User: The target is an adenylate cyclase from Pseudomonadota: MAKEIERKFLVRDLGAIEGRLGARIVQGYVAAEPMTVRVRIKEAEAFLTLKSKGGIERDEYEFPIDLRVARELIERHCGGRVVQKTRYRIPNGIHTIEVDVFEGHLAGLVLAEIELDHAEQAFERPDWLGEEVSHDPRYANSALAVAATPPFPAYLPPAAAC

The starting design is an 89-residue minibinder: GLSEEFENAFFKKAVNAMEEFQKGKTLENVEKFLVVFLEMTKLFDADKLEEIYNKNKDKLTEEQKKIFEKFLKDFRKLMEKMKEEEENQ

A model of the two together, with the target as the first chain:
């Protein structure tokens, strides 16, 4: 089991990924409560992942599994709770920023993630990173898997109803 | 709650599923492991699961003890995070 520490941001523009090759990810959720049970296919590799709930810092168990097993698990046990995205890796100093361009029911959503050694670790923030959403549960991949449409940043509240 | 007989039977099933999962990640082995794992998160906290283990560990092989003890440490960490989330609400 390993600890995963990451922060998540909206993305202001896609200039940084132009001309880069991305990796296609399809992932389904067997369970999101009381903790995450996820199957991920990334290109030709597949994994079963158990993750604690939480914001930036989460405990994680990850097990390689055969691609055919992963496909069967997604088909049989995820109930349509599936996220599709293409992931690009962008160098940023000593870190790597992963930019996920979502597809399917989440088309239009772009998120950036940076994996850190500590939750408060400083990093160079490129201008194309937008609002941090690390603690917003709407942007958890398990929540995105069941969302009707991509979540949007805060906007003006609806007119007050009396 | 649950009877001691139910707990011991479930524990035996759980250890067998974990052992098979360690040996190979066939579809059947992964499915059995996930059923057991998800049931454990619903039925037991880590303290209760350790209690059940201690009552039954003399019936296990050395390999089964190693598998379950590693799992218990990791299960405790996973469940502690869940507990902290609930208490902070």
């Amino acid at each position: 089991m390993a600890k995963e520490i990451e922060r998540k941001f909206l993305v202001r523009d896609l200039g940084a990924i132009e001309g880069r090759l991305g990796a296609r990810i399809v992932q389904g959720y067997v369970a999101a409560e009381p903790m995450t049970v996820r199957v991920r296919i990334k290109e030709a590799e597949a994994f079963l992942t158990l993750k604690s709930k939480g914001g930036i810092e989460r405990d994680e168990y990850e097990f390689p599994i055969d691609l055919r097993v992963a496909r069967e698990l997604i088909e049989r046990h995820c109930g349509g709770r599936v996220v599709q995205k293409t992931r690009y890796r962008i160098p940023n100093g000593i870190h790597t920023i992963e930019v996920d361009v979502f597809e399917g029911h989440l088309a239009g959503l772009v998120l950036a993630e940076i994996e850190l050694d500590h939750a408060e670790q400083a990093f160079e923030r490129p201008d194309w990173l937008g609002e941090e959403v690390s603690h917003d549960p709407r942007y958890a991949n398990s929540a995105l898997a069941v969302a009707a449409t991509p979540p949007f940043p805060a906007y003006l509240p609806p007119a007050a109803a009396c | 709650g649950l009877s001691e007989e139910f707990e011991n039977a479930f524990f035996k099933k759980a250890v067998n599923a974990m052992e098979e999962f360690q040996k190979g990640k066939t579809l059947e082995n992964v499915e059995k492991f996930l059923v057991v794992f998800l049931e454990m998160t619903k039925l037991f906290d880590a303290d209760k699961l350790e209690e059940i283990y201690n009552k039954n560990k003399d019936k296990l092989t050395e390999e089964q003890k190693k598998i379950f003890e590693k799992f218990l440490k990791d299960f405790r960490k996973l469940m502690e995070k869940m507990k902290e989330e609930e208490e902070n609400q």

Where do they meet?

Model: The site spans hydrophobic target strand residues, including M35, V37, L48, L50, Y61 and F63, and a helix carrying V69, E72, L73 and H77. Every structure and outcome here is computed, and none is measured.

User: Binder V30 touches target L73, and binder F37 touches target M35, V37 and L50. Is the V30K/F37Y variant predicted to bind weaker or stronger than the start?

Model: Much weaker, most likely. No reliable pose emerges. A charge and a hydroxyl may both suit this greasy surface poorly.

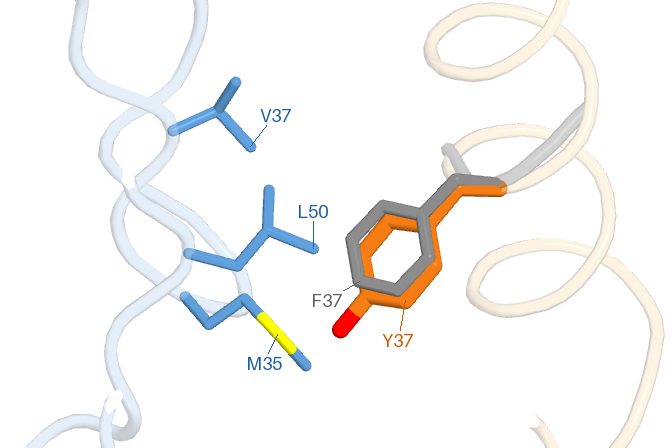
F37Y is overlaid on the earlier pose near target M35, V37 and L50, with the old side chain gray, the new orange and target residues blue. These views use one predicted model apiece and draw its polar contacts as dashes; only those that persist from model to model count as bonds in the text.

User: Binder F21 rests on target L48 and F63, and binder F33 on target L50. What's F21N/F33L likely to do to binding?

Model: Likely diminish it greatly. The binder cannot be placed with confidence, perhaps because two rings covering the hydrophobic strands disappear together.

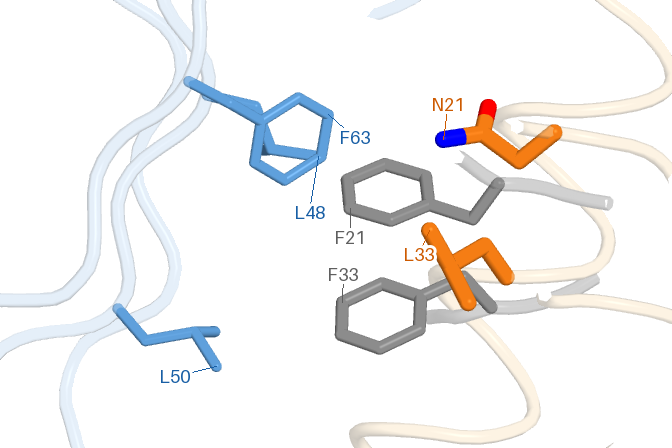
F21N/F33L is shown with target L48, L50 and F63.

User: Binder E31 hydrogen-bonds to target H77, while binder D74 touches target M1 and hydrogen-bonds to Y61. Would E31P/D74N disrupt binding?

Model: Yes, predicted binding is severely disrupted, leaving no dependable pose. Proline may distort the binder's second helix, though its effect isn't isolated.

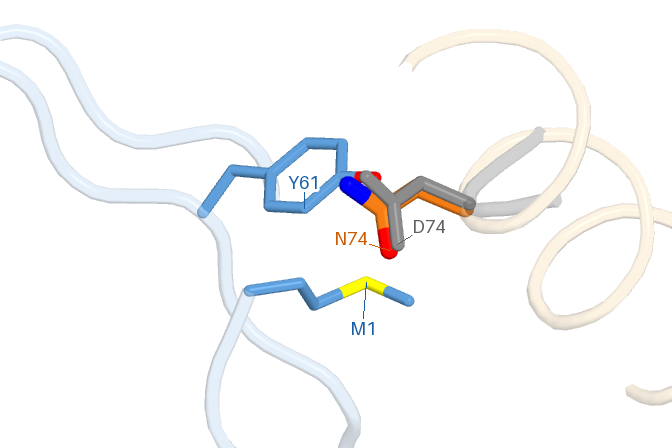
D74N is overlaid on the earlier pose beside target M1 and Y61.

User: Binder L78 contacts target M1, M35, S52 and Y61, and binder M79 grazes M35. Would L78M/M79W be expected to bind weaker or stronger?

Model: Stronger, most likely, making this the best design so far. M78 lies against target M35, L50, K51 and Y61, while W79 still only grazes M35. Binder E31 gains a salt bridge to target R76, and binder L34 reaches target V37. Flexible methionine may fit the strands better, but either change could be responsible.

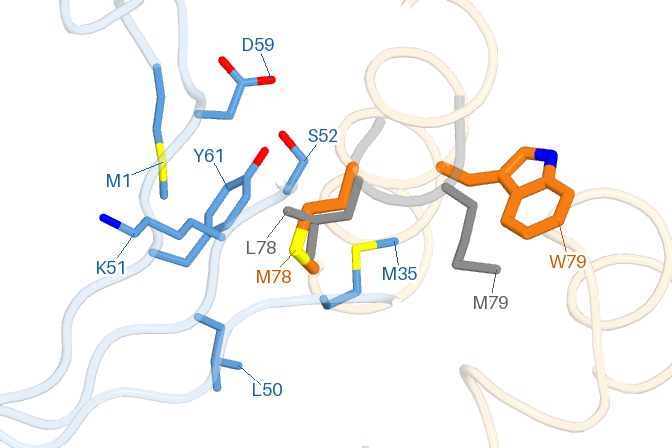
L78M/M79W is shown with target M35, L50, K51 and Y61.

User: Building on that, what's F21K/M78S likely to do, replacing the ring on target L48 and F63 and the new methionine?

Model: Likely diminish binding sharply. The pose becomes uncertain, plausibly because two separate hydrophobic contacts turn polar.

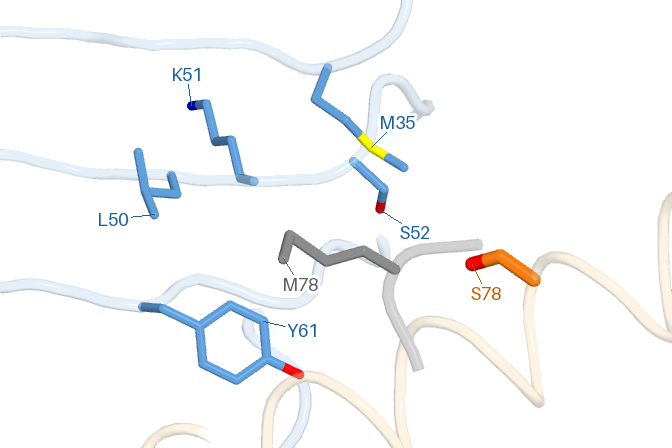
M78S is overlaid on the earlier pose near target M35, L50 and Y61.

User: Would F21L/D74F disrupt binding? It replaces that same ring and the aspartate against target Y61.

Model: Yes, binding is predicted to weaken. L21 only brushes target F63, while F74 contacts target M1, L50 and Y61. Binder M78 loses Y61, and binder L34 loses target V37. Leucine may be too small to replace the ring.

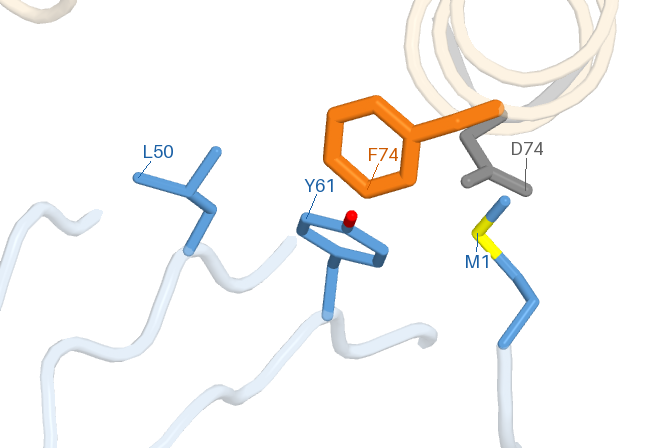
D74F is shown with target M1, L50 and Y61.

User: Binder loop residue K25 lies on target F63 and I65, sharing F63 with binder F21. Is F21L/K25R predicted to bind weaker or stronger?

Model: Far weaker, most likely. R25 contacts target F63 and hydrogen-bonds to the P64 backbone but leaves I65, and L21 touches F63 without reaching L48. The new bond apparently cannot offset the lost packing.

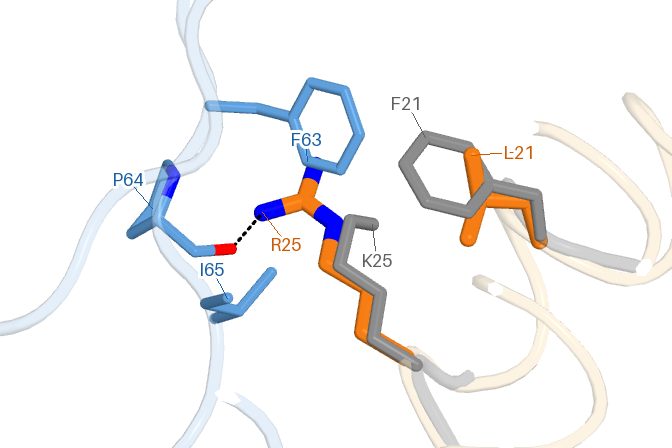
F21L/K25R is shown near target F63, P64 and I65, with the old binder overlaid on the new pose.

User: Beside that lysine, binder T26 skims target V69. What's K25E/T26I likely to do?

Model: Likely diminish binding greatly, with no trustworthy pose. Glutamate may cover target F63 and I65 less well than lysine's long stem, or isoleucine may unsettle the loop.

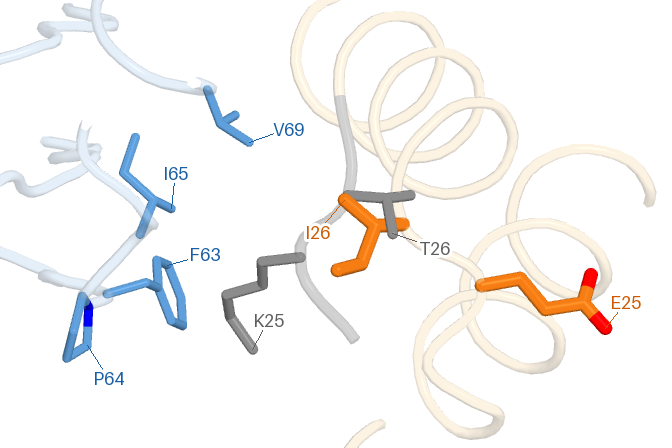
K25E/T26I is overlaid on the earlier pose near target F63, I65 and V69.

User: Binder L34 touches target V37 and L48, and binder D74 still touches target Y61. Would L34I/D74K disrupt binding?

Model: No, it enhances predicted binding, and joins L78M/M79W in the best design so far. I34 keeps both contacts, while K74 keeps Y61 and hydrogen-bonds to the target's E60 backbone. Binder F33 gains target L48 and F63, although some contacts go, including the salt bridge to target R76. Lysine may suit the acidic neighbourhood and isoleucine may adjust the packing, but their contributions can't be separated.

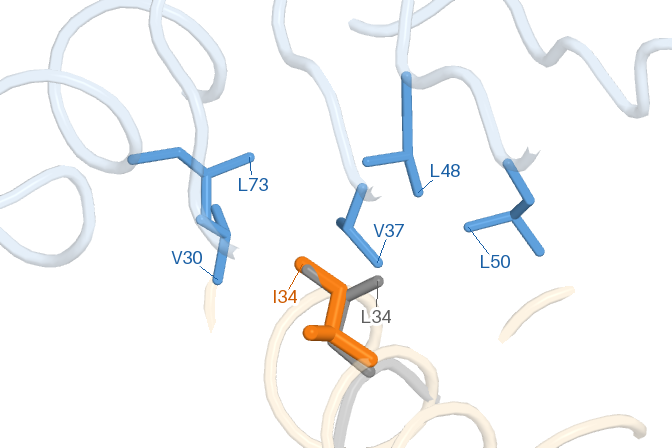
L34I is shown with target V37, L48 and L73.

User: Binder K81 now touches target G55, while binder N88 has no lasting contact. Would K81R/N88Q be expected to bind weaker or stronger?

Model: Probably neither; roughly equal, so it isn't kept. R81 forms salt bridges with target E57 and D59 but approaches the positive K3, and Q88 stays free. Repulsion and the cost of shedding water may cancel the gain.

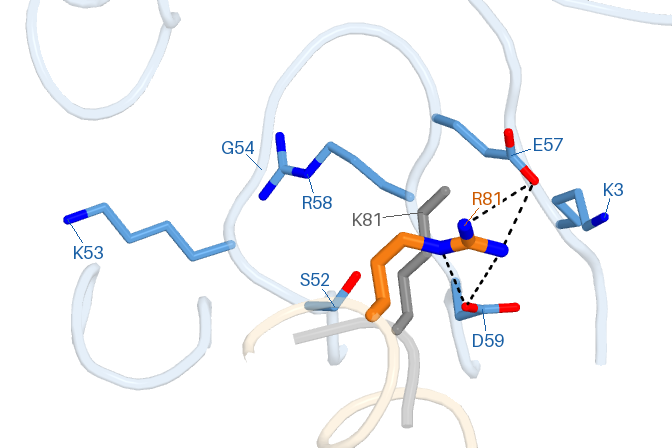
K81R is shown with target K3, E57 and D59.

User: Binder M78 sits on target M35, L50, K51 and S52. What's M78V/K81P likely to do, also replacing the lysine on target G55?

Model: Likely diminish binding severely. V78 keeps only M35 and K51, P81 just brushes S52, and binder K74 loses its hydrogen bond. Valine's shorter reach and proline's strain on the fourth helix could both contribute.

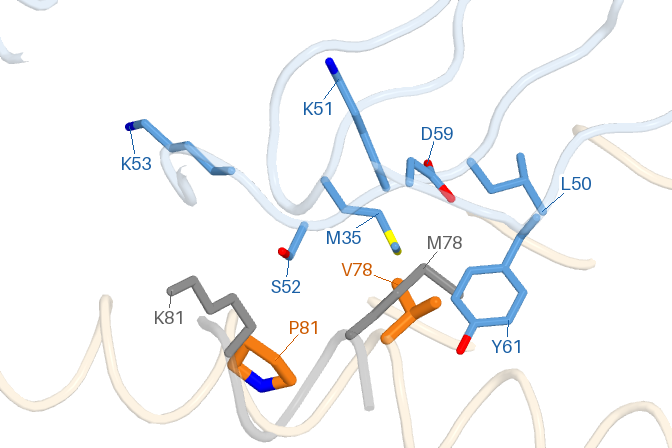
M78V/K81P is shown with target M35, L50, K51 and S52.

User: Binder F33 covers target L48, L50 and F63, and binder I34 meets target V37 and L48. Would F33Q/I34M disrupt binding?

Model: Yes, weaker binding is expected. Q33 retains only L48, and M34 shifts to target V30, L73 and H77. Both probably leave the central strands less well covered.

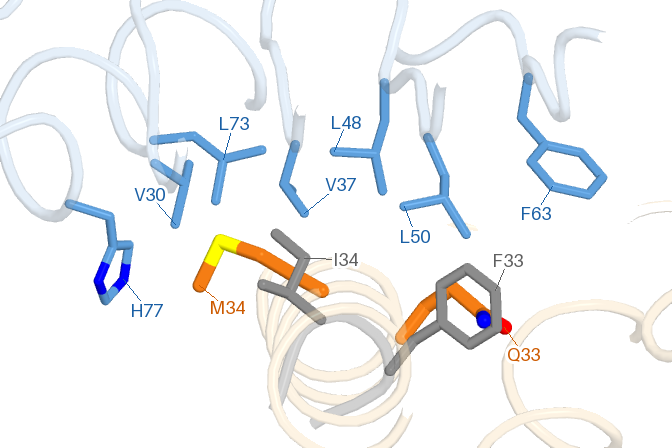
F33Q/I34M is shown with target V37, L48, L50, F63 and L73.

User: Binder L27 touches target E72 and L73, and binder L38 touches target A31 and V37. Is the L27M/L38G variant predicted to bind weaker or stronger?

Model: Weaker, most likely. M27 keeps its partners and adds target V69, but G38 makes no lasting contact. Glycine may cost both packing and helix stability.

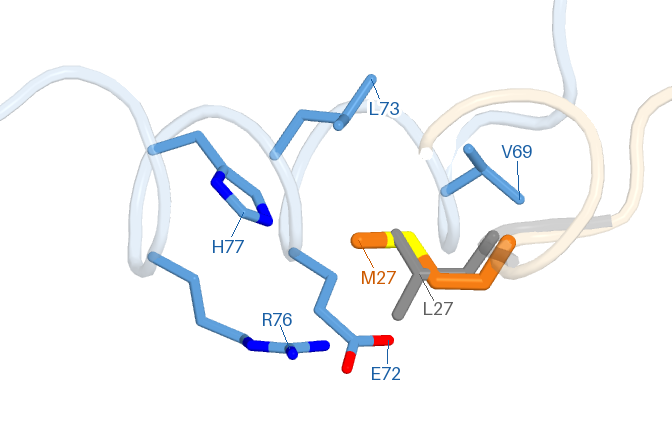
L27M is shown with target V69, E72 and L73.

User: What's F21Y/K74E likely to do, changing the ring on target L48 and F63 and the lysine bonded to target E60?

Model: Likely diminish binding greatly. No convincing pose remains. Glutamate cannot donate that hydrogen bond and may repel target D59 and E60, while tyrosine may bury an unpaired hydroxyl.

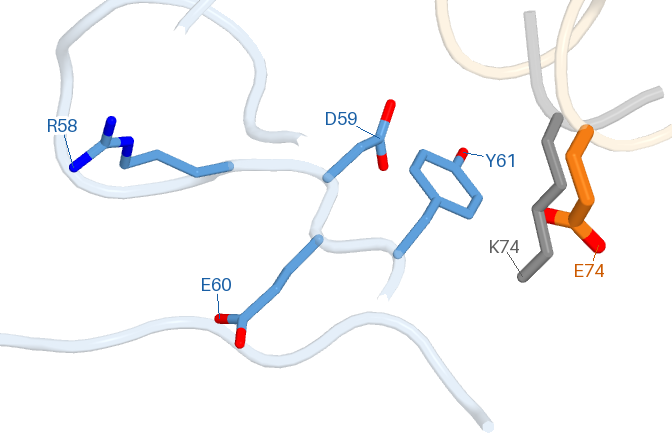
K74E is shown with target R58, D59, E60 and Y61.

User: Binder V30 contacts target V69 and L73, while binder E62 has no steady partner. Would V30T/E62P disrupt binding?

Model: No, predicted binding looks undisturbed, and the best design so far stands. T30 keeps V69, binder I34 picks up L73, and P62 stays off the target. Threonine's valine-like shape may help, but the contacts don't explain why this helix tolerates proline here.

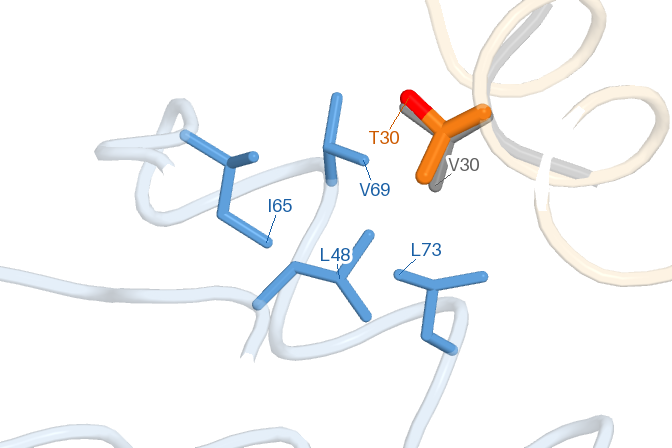
V30T is shown with target V69 and L73.

User: Would L27W/K74F be expected to bind weaker or stronger, replacing the leucine on target E72 and L73 and the lysine on target E60 and Y61?

Model: Much weaker, most likely, with no reliable placement. Tryptophan may crowd the target helix, and phenylalanine cannot make lysine's hydrogen bond.

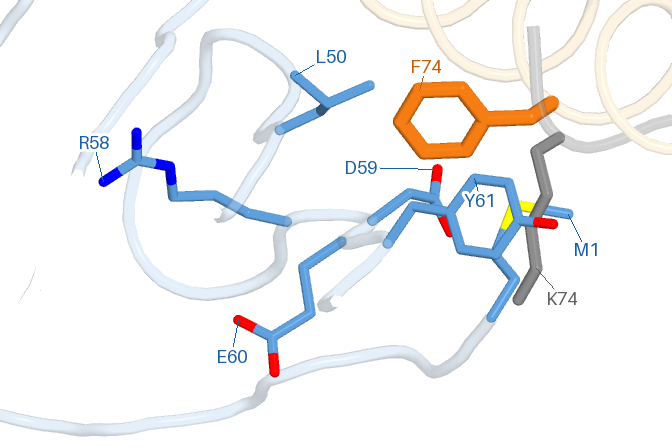
K74F is shown with target M1, L50, E60 and Y61.

User: What's L27R/L38F likely to do, replacing that leucine and the one on target A31 and V37?

Model: Likely diminish binding sharply. R27 forms a salt bridge with target E72 but leaves L73 and sits against the positive R76. F38 keeps its partners and adds target V30. Repulsion, lost packing or the ring's bulk may outweigh the additions.

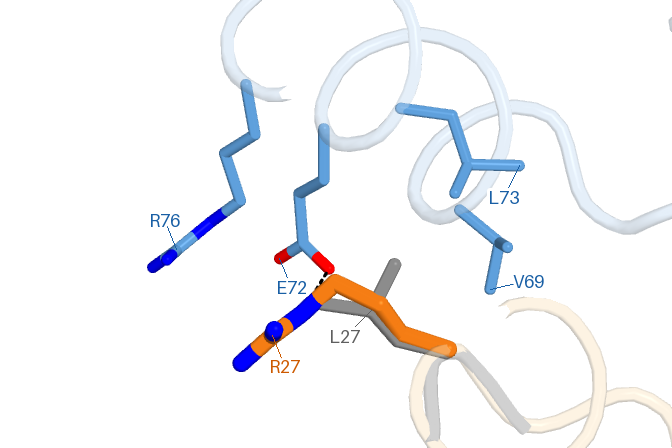
L27R is shown with target E72, L73 and R76.

User: Which design comes out best overall?

Model: The one carrying L34I/D74K/L78M/M79W, which has a confidently modelled interface and is predicted to bind better than the start: GLSEEFENAFFKKAVNAMEEFQKGKTLENVEKFIVVFLEMTKLFDADKLEEIYNKNKDKLTEEQKKIFEKFLKKFRKMWEKMKEEEENQ

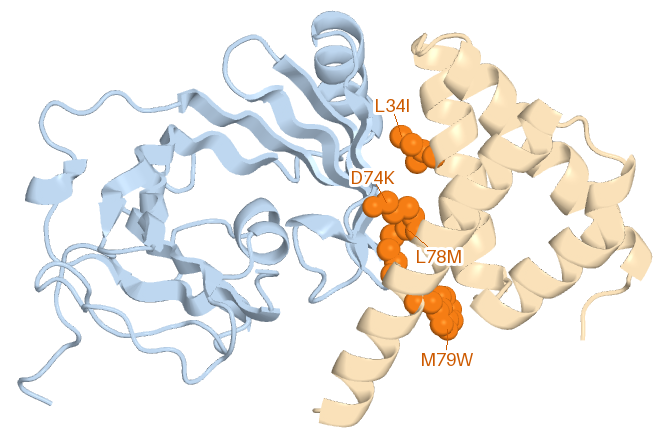
The final complex shows the target in pale blue and the binder in pale orange, with side chains that differ from the start as orange spheres.

User: What does this target want from a binder?

Model: The predictions favor broad hydrophobic cover of its strands: phenylalanine at binder positions 21, 33 and 37, supported by I34 and L38. Against the target helix, they favor modest side chains such as L27 and V30, with threonine tolerated at 30, and in the loop they favor K25 lying across target F63 and I65. On the binder's fourth helix, they favor lysine at 74, reaching the target backbone, and flexible methionine at 78 beside W79.

Because the changes come in pairs, each single-position preference is an inference. The predictions argue against shrinking the hydrophobic contacts or making the central ones polar, against proline or glycine at helical contact positions, and against trading packing for a new salt bridge or hydrogen bond.